Substitutions in a minibinder against a type VI secretion protein

The target was a type VI secretion protein from Pseudomonadota.

Target sequence: MLCGSLHAANQRVETMGRKSVSLALSLSLSALTLSGLWLSSARADTGTQYSAQDKLRNWALSHCLAKAYGTETAAGRDASITASIALEHSKASAESMQKLDAMVDKYLRRSYSGPVQGQFKTKKCLDLYTSAELKTLSKNIVARDR

Starting binder sequence: MKERLSKEERKKAIEEAKKLLAALVQNEDVKKEAKEHIEKYGENLLQYGNPSQIFEFNLLRKELRKKLAEE

The predicted pose of the binder on its target:
């Protein structure tokens, strides 16, 4: 895991420091600094913390964009990677994720029109992401698949 | 070098993975076969699959890893 690698590197640097006579003073300053960061680990995630419901909504958006652009494009491939990571870290059941997938397909099948010609693929995915329908489904999945 | 599989070959690999997952709990030989199947087809599916294939494979792989870890 990336967090484990960073922690291991930081711990080795500190443990490779001199362990003898000056440890008491060095530990008091360095340990407090690192302990402060460690004690905030629930908030030390990437600076963006998503609720379990929002993680599912983020998966739905990323998966929608991957389908909309196709994995042969750079944008679709990038979105697919994000969707795969979110799925790997989700506690949602396979059945629940299949319901989310069906909703993604529903929004991609919508017909859009406007004064500017286009396929509106991004708009379809944004409408999914902000929909009350997705928010409700995601909330129910979190309650069911804890 | 991993040769790109055809669309039909990728569909068949996903269906066989489903069968292996369903059988996994009952047979140690199925565990070895399931691991080998994921290794054989996994990179190709993740590299060349469409989003639906990648999604389905990731679900199957996640469940397989969970069942293997339970032992």
């Amino acid at each position: 895991m990336l967090c484990g690698s960073l922690h291991a590197a930081n711990q080795r640097v500190e443990t490779m420091g001199r362990k003898s006579v000056s440890l008491a003073l060095s530990l008091s300053l360095s340990a407090l600094t690192l302990s402060g960061l460690w004690l905030s680990s629930a908030r030390a995630d990437t600076g963006t913390q998503y609720s379990a419901q929002d993680k599912l909504r983020n998966w739905a958006l990323s998966h929608c964009l991957a389908k909309a652009y196709g994995t042969e494009t750079a944008a679709g491939r990038d979105a697919s990677i994000t969707a795969s990571i979110a799925l790997e870290h989700s506690k949602a059941s396979a059945e629940s994720m299949q319901k989310l997938d069906a909703m993604v397909d529903k929004y991609l099948r919508r017909s859009y029109s406007g004064p500017v010609q286009g396929q509106f693929k991004t708009k379809k995915c944004l409408d999914l992401y902000t929909s009350a329908e997705l928010k409700t489904l995601s909330k129910n999945i979190v309650a069911r698949d804890r | 070098m991993k040769e790109r599989l055809s669309k039909e070959e990728r569909k068949k690999a996903i269906e066989e993975a489903k069968k292996l997952l369903a059988a996994l709990v009952q047979n140690e030989d199925v565990k070895k076969e399931a691991k080998e199947h994921i290794e054989k087809y996994g990179e190709n599916l993740l590299q060349y699959g469409n989003p639906s294939q990648i999604f389905e494979f990731n679900l199957l792989r996640k469940e397989l890893r969970k069942k293997l870890a339970e032992e």

All structures and changes in binding described here were predicted by computation, and none was measured.

The first step was F55M+L59G, in the binder's third helix. F55 had rested against target W59, H63, L87, M97 and D101, and binder L59 against target L87, A94 and M97. The variant showed reduced predicted binding and was dropped. It could not be placed reliably on the target. Losing an aromatic ring and a leucine side chain probably left this largely nonpolar patch poorly covered, though the two effects were not separated.

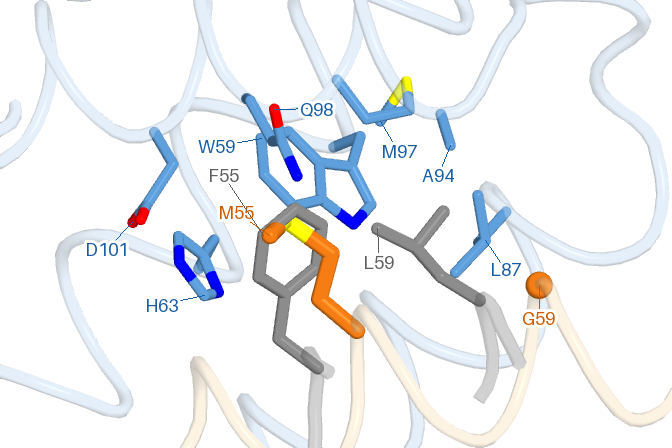
F55M+L59G near target W59, L87, A94 and M97, with old side chains in gray, new ones in orange and target residues in blue. The close-ups each come from a single predicted structure, whose polar contacts are dashed; the description keeps to bonds found in a majority of the models.

The next step applied P51M+F55N to the starting design. P51, at the start of the third helix, had lain against target A66, K67 and T71, while F55 covered the patch around target W59. With both substitutions, the binder was predicted to grip the target less well, and they were discarded. No dependable bound structure emerged. A small polar asparagine seemed a poor substitute for the ring, but P51M may also have contributed.

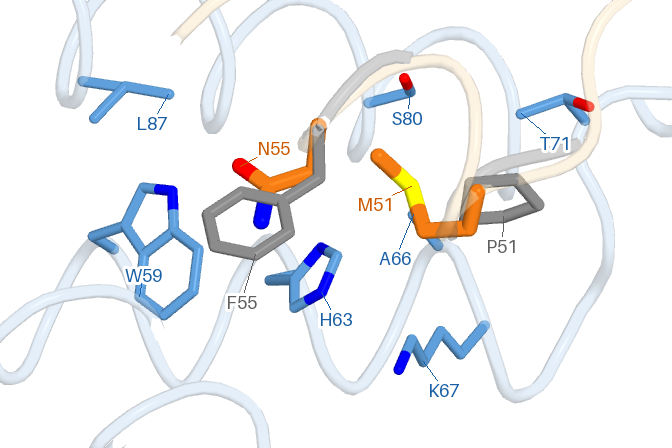
P51M+F55N overlaid on the earlier pose, near target W59, H63, A66 and K67.

E56M replaced a third-helix glutamate that had no consistent contact with the target. When introduced, it impaired predicted binding and was left out. The variant's position on the target was uncertain, and the contacts offered no explanation.

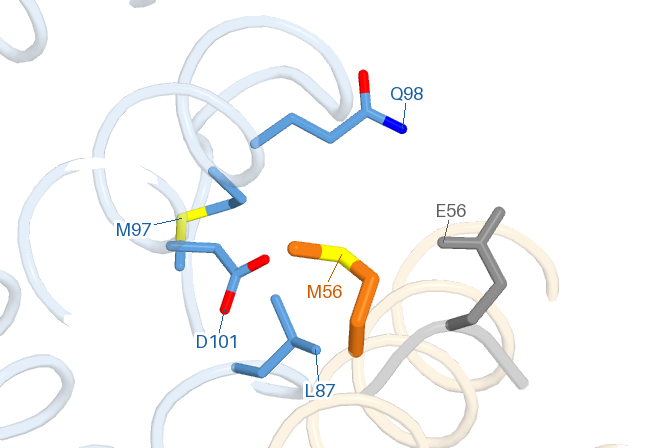
E56M overlaid on the earlier pose, with target L87, M97, Q98 and D101.

F55A put a methyl group in place of the binder side chain that had met target W59, H63, L87, M97 and D101. The variant showed greatly reduced binding in the prediction and was not kept. The model found no convincing way to dock it. Since this substitution came alone, it suggested that burying a large nonpolar side chain here was a main support of the interface.

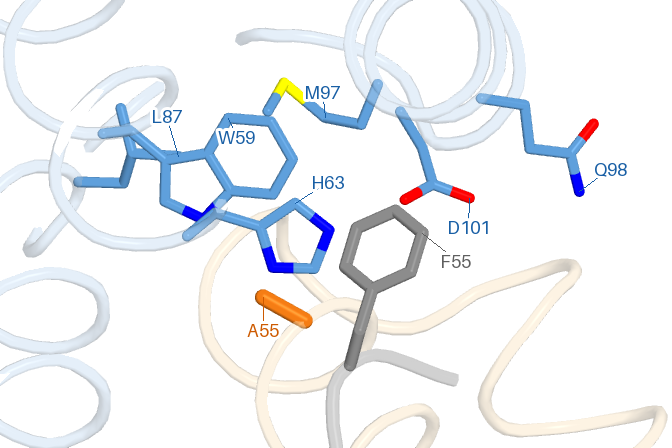
F55A among target W59, H63, L87, M97 and D101.

K62P changed a lysine farther along the third helix, which had donated hydrogen bonds to the target backbone at L87 and S90. With K62P, the binder's computed grip was far worse, so the starting design remained the current lead. There was no trustworthy complex to inspect. Proline cannot supply those bonds and also tends to break a helix, and either could have been responsible.

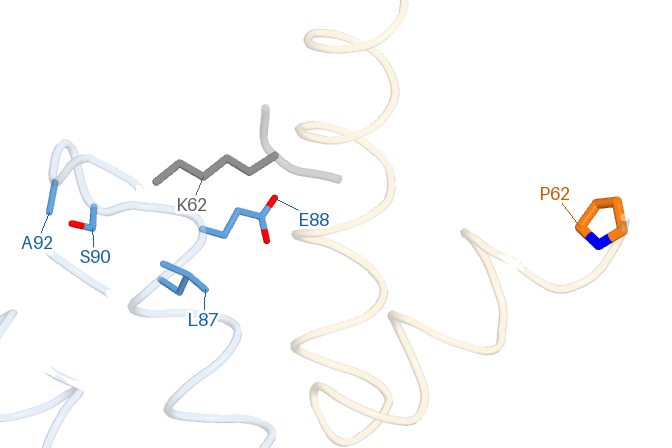
K62P overlaid on the earlier pose, beside target L87, E88, S90 and A92.

E3K+P51Q paired two distant binder positions. E3, in a loop near the N-terminus, had made no lasting contact, and P51 had touched target A66, K67 and T71. Together the substitutions improved predicted binding, and the variant became the current lead. K3 also stayed out of contact. Q51 formed hydrogen bonds to target H63 and S80 and fitted against both, as well as A66 and K67. The longer glutamine apparently reached polar partners that proline could not use. That made it the likelier source of the gain, although neither substitution was tried alone.

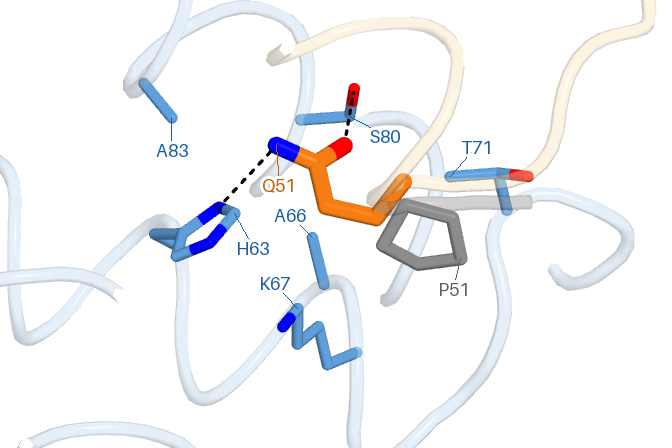
P51Q with target H63, A66, K67, T71 and S80.

N50S altered the binder loop residue just before the third helix, where asparagine had only grazed target T71. The variant showed essentially unchanged predicted binding, and the current lead was retained. Serine made the same faint contact. Both residues are good at capping a helix, accepting a hydrogen bond from the exposed backbone of its first turn, so serine may have taken over a structural role.

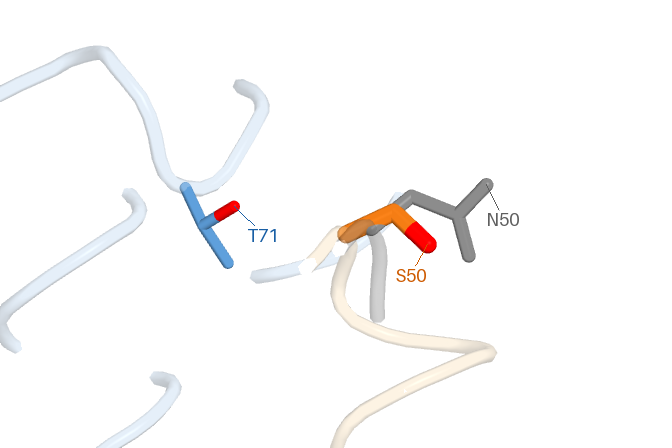
N50S beside target T71.

N50Q lengthened that same binder side chain, at the edge of target T71, by one methylene group. With N50Q, the binder was predicted to grip far worse, and asparagine stayed. Q50 still brushed target T71, but the binder sat in a different pose. Glutamine is generally a poor helix cap, so a disturbed junction between loop and helix was a plausible cause.

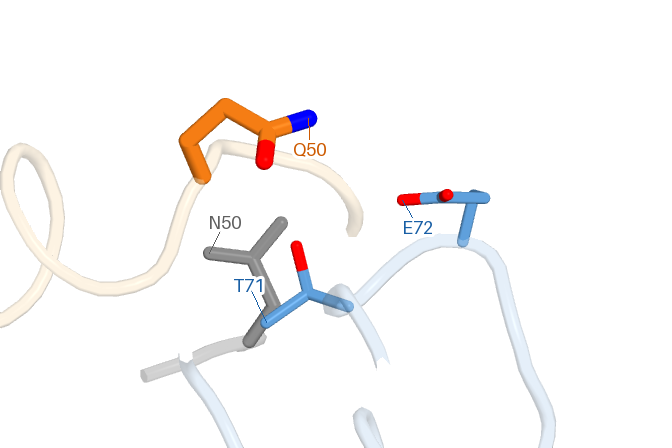
N50Q near target T71 and E72, with the old binder overlaid on the new pose.

I54Y changed a third-helix isoleucine that had been in marginal contact with target T71, R77, S80 and S84. Introducing it impaired modelled binding, and it was not adopted. The tyrosine nevertheless lay against target S80 and S84 and formed a hydrogen bond to S84. These added contacts did not explain the loss, though accommodating the bulky ring may have carried a cost.

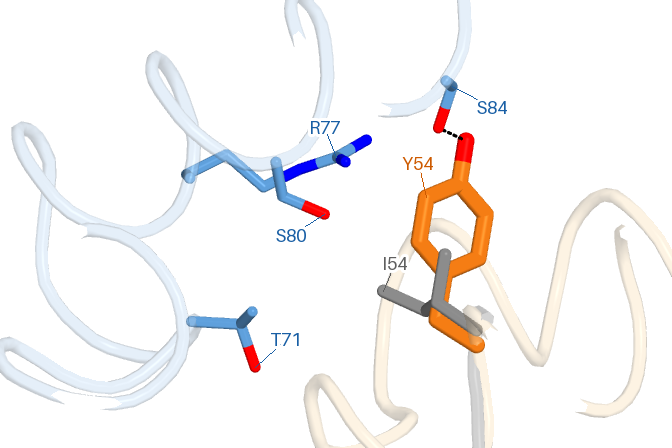
I54Y with target T71, R77, S80 and S84.

Q51Y replaced the binder glutamine that had bonded to target H63 and S80 and leaned on A66 and K67. The variant showed weaker predicted binding, so Q51 was kept. Tyrosine held the bond to target H63 and added contact with T71, but no longer bonded to S80. Elsewhere, binder L59, K62 and E63 gained contacts with target Q98, the A92 backbone and A94, respectively, while binder F55 lost target M97. The ring may have nudged the helix into a less favorable seat.

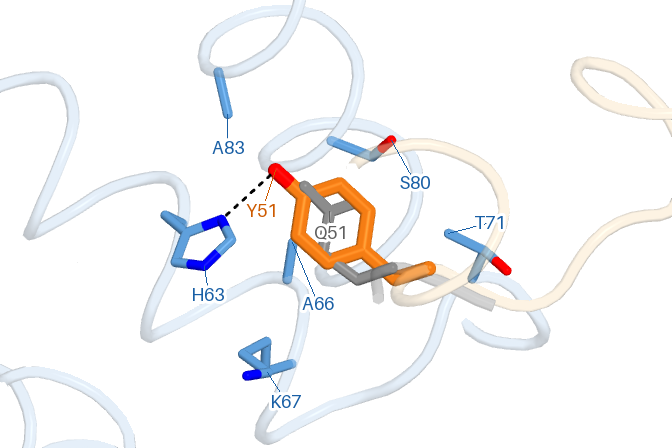
Q51Y with target H63, A66, K67, T71 and S80.

Q51H+S52D changed the same glutamine, the partner of target H63 and S80, along with binder S52, which had skimmed target K67. With this pair, the binder's expected grip was worse, and neither was carried forward. H51 reproduced the glutamine's contacts, and D52 remained only lightly against target K67. Binder G49 gained a backbone hydrogen bond to target R77, binder L59 reached target Q98, and binder K62 traded its bond to the target L87 backbone for one to A92. Binder F55 again lost target M97. That shared loss might have mattered, but the outcome could not be assigned to either substitution.

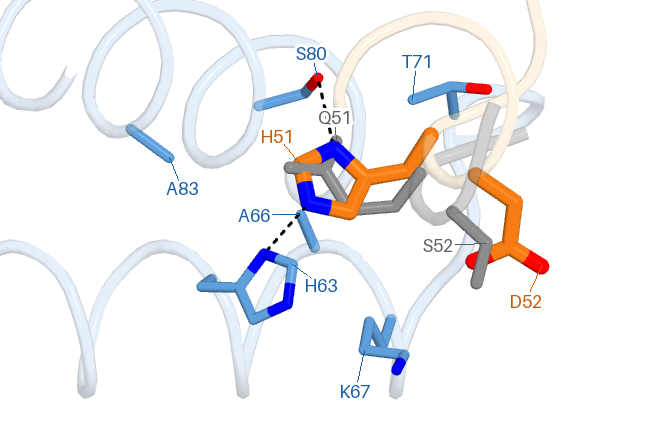
Q51H+S52D near target H63, A66, K67 and S80.

N50T returned to the binder loop asparagine that had grazed target T71. It had no appreciable effect on predicted binding and was not taken up. Threonine touched target T71 just as lightly, although the pose shifted. Threonine also caps helices well, which fitted the idea that this position mainly shaped the binder itself.

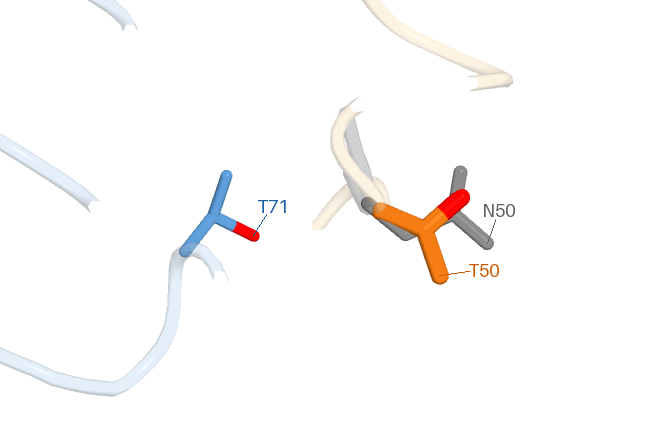
N50T beside target T71.

G49L+K62D involved two hydrogen-bonding sites on the binder. The backbone of loop residue G49 had bonded to target T71, and K62 to the target backbone at L87 and S90. The variant showed sharply reduced predicted binding and was set aside. Its bound arrangement could not be established. Aspartate is short and negative and cannot donate to backbone carbonyls, while leucine may have resisted a loop shape open to glycine. Either or both could have caused the drop.

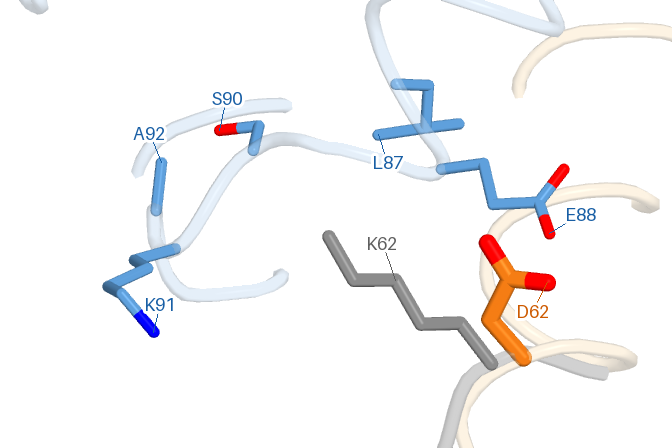
K62D overlaid on the earlier pose, near target L87, E88, S90, K91 and A92.

Q47E introduced a negative charge in the binder's second helix, at a residue whose backbone had formed a hydrogen bond to target R77. With Q47E, the binder was predicted to grip better, and this became the current lead. E47 itself made only glancing contact with target R77. Binder L59 exchanged target L87 for Q98, and binder E63 came against target A94. Attraction between the glutamate and the positive arginine was a possible reason, but no salt bridge appeared and the contacts did not settle the matter.

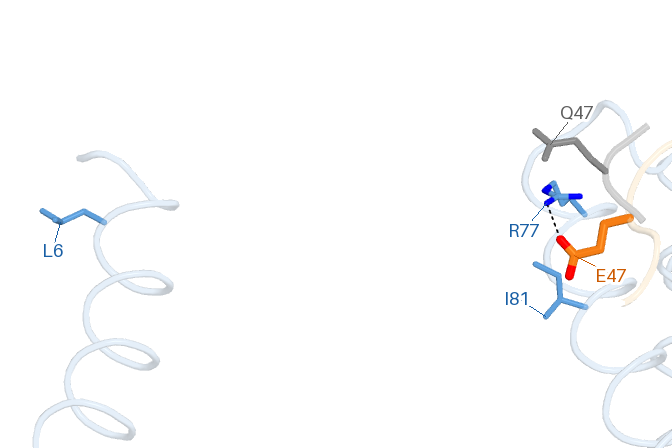
Q47E with target L6, R77 and I81.

F55M, now alone, replaced the binder ring lying against target W59, H63, L87, M97 and D101. In the current lead it impaired computed binding, and phenylalanine was retained. Methionine reached much the same patch, with target Q98 in place of L87. Binder L59 moved back from target Q98 to L87, and binder E63 lost target A94. A flexible nonpolar chain probably filled the site less well than a broad, rigid ring.

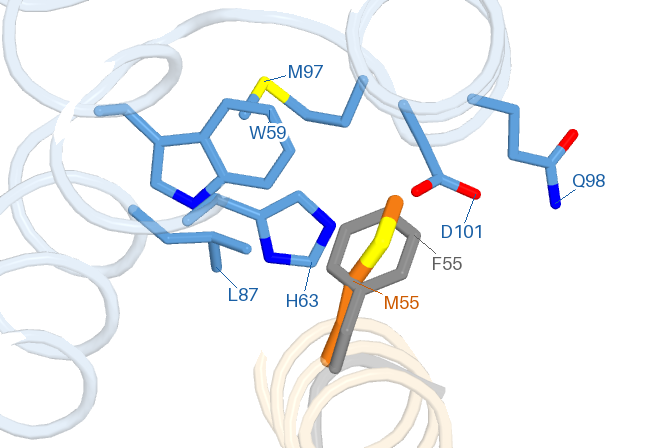
F55M among target W59, H63, L87, M97, Q98 and D101.

E47D shortened the binder glutamate that had lightly touched target R77, keeping its charge. The variant showed much weaker predicted binding, so E47 stayed. D47 had no persistent contact with the target, while binder L59 regained target L87. Negative charge alone was apparently insufficient. Aspartate's shorter reach and lower preference for helices could both have contributed, since the small contact changes hardly accounted for so large a loss.

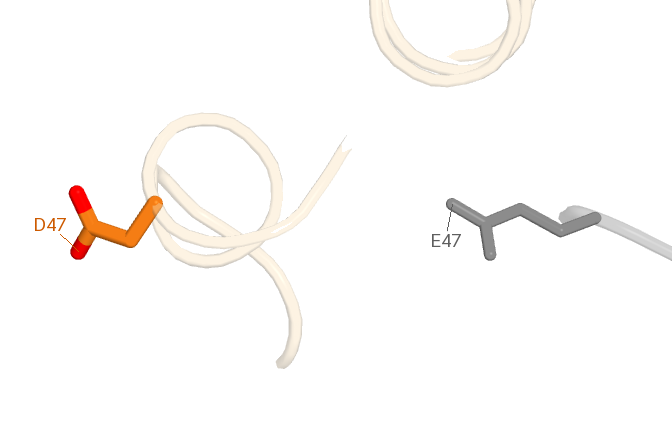
E47D with the old binder overlaid on the new pose and no target residue close enough to draw.

N50T was then applied to the current lead, now containing E47, in which binder N50 still only brushed target T71. With it, the predicted grip was about the same, and N50 was kept. T50 made the same slight contact. Tolerance of threonine in both backgrounds was consistent with a capping role.

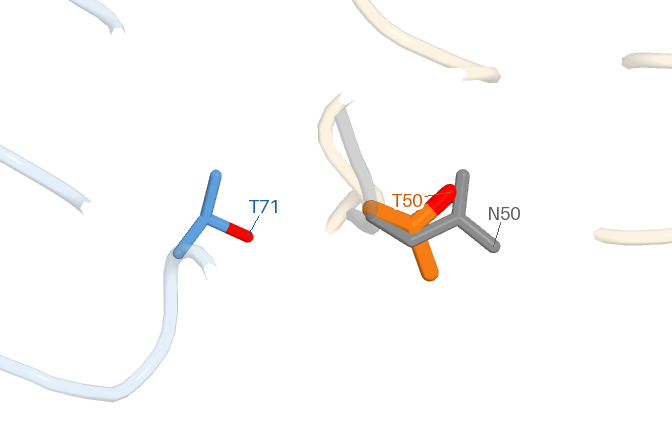
N50T next to target T71.

R65H replaced an arginine late in the binder's third helix that had formed a salt bridge with target E88. When introduced, it greatly improved predicted binding, and the variant became the current lead. H65 made no regular contact with the target. Binder L46 gained a backbone hydrogen bond to target R77 and binder L59 regained target L87, while binder K62 lost its bond to the target L87 backbone and binder E63 left target A94. The contacts did not clearly explain the size of the gain. Exposed salt bridges often contribute little, and this one may have held the binder in a less favorable position.

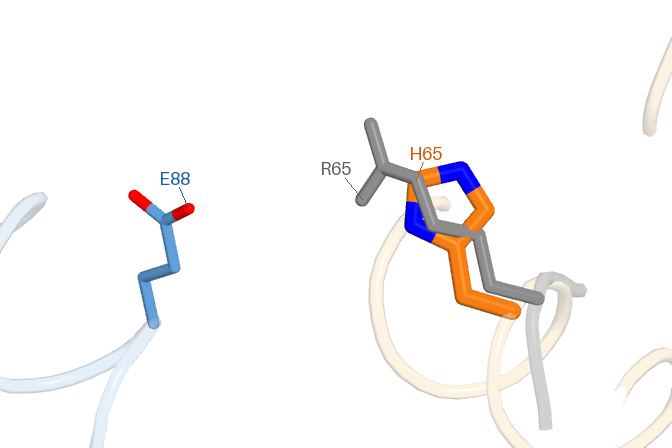
R65H with target E88.

G49Y+Q51N changed the binder glycine whose backbone had bonded to target T71 and the glutamine that had bonded to target H63 and S80. The variant showed far poorer predicted binding and was rejected. It had no well-defined position on the target. Tyrosine may have strained or crowded the loop, and asparagine may have been too short for the glutamine's partners, but their effects were not separated.

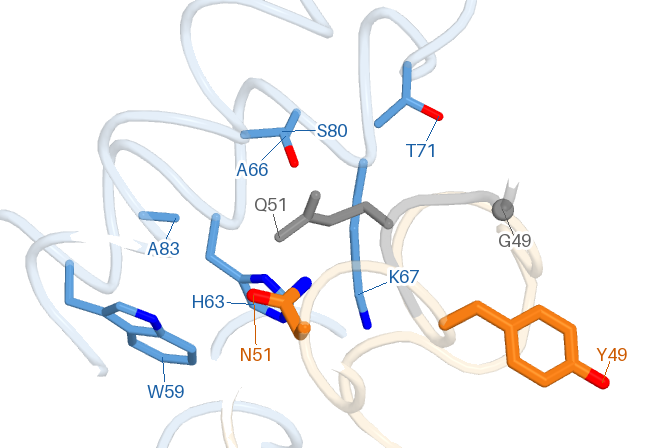
G49Y+Q51N overlaid on the earlier pose, near target H63, A66, K67, T71 and S80.

The best design overall carried E3K+Q47E+P51Q+R65H. It was predicted to bind far better than the starting design, and its interface was modelled with confidence.

Final binder sequence: MKKRLSKEERKKAIEEAKKLLAALVQNEDVKKEAKEHIEKYGENLLEYGNQSQIFEFNLLRKELHKKLAEE

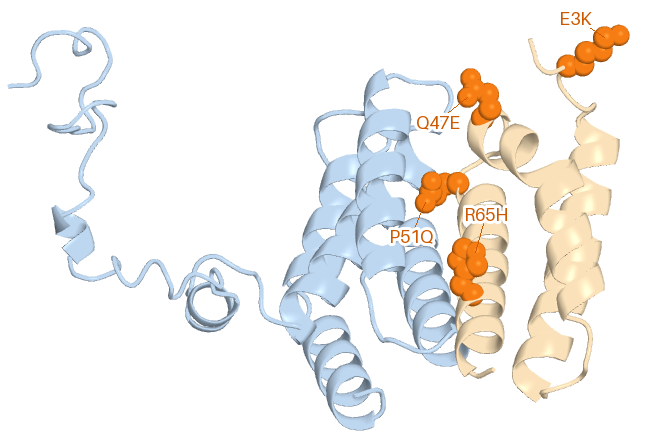
The whole final complex, with the target in pale blue, the binder in pale orange and side chains that differ from the start as orange spheres.

For this target, the predictions favored a binder helix with a nonpolar center and hydrogen-bonding side chains around it. At the center, phenylalanine at binder position 55 covered target W59, H63, L87, M97 and D101, and leucine at binder position 59 covered target L87, A94, M97 and Q98. Glutamine was the preferred residue at binder position 51, where it bonded to target H63 and S80. At the other end, the long, positive side chain of binder K62 lay along target L87 and bonded to the S90 backbone. Between them, binder I54 rested on target T71, and binder N58, which was never varied, bonded to target S84.

Outside that helix, the favored design used the backbone of binder L46 and E47 to hold target R77, and that of binder G49 to hold target T71. The predictions preferred glutamate at binder position 47, accepted asparagine, serine or threonine at 50, and strongly preferred histidine to the salt-bridging arginine at 65.

Among single binder substitutions, the predictions disfavored alanine or methionine at 55, proline at 62, aspartate at 47, glutamine at 50, tyrosine at 51 or 54, and methionine at 56. Bulky residues at 49, glycine at 59 and aspartate at 62 appeared only in unfavorable pairs, so the case against each was less certain. Additional contacts were not in themselves a sign of better predicted binding.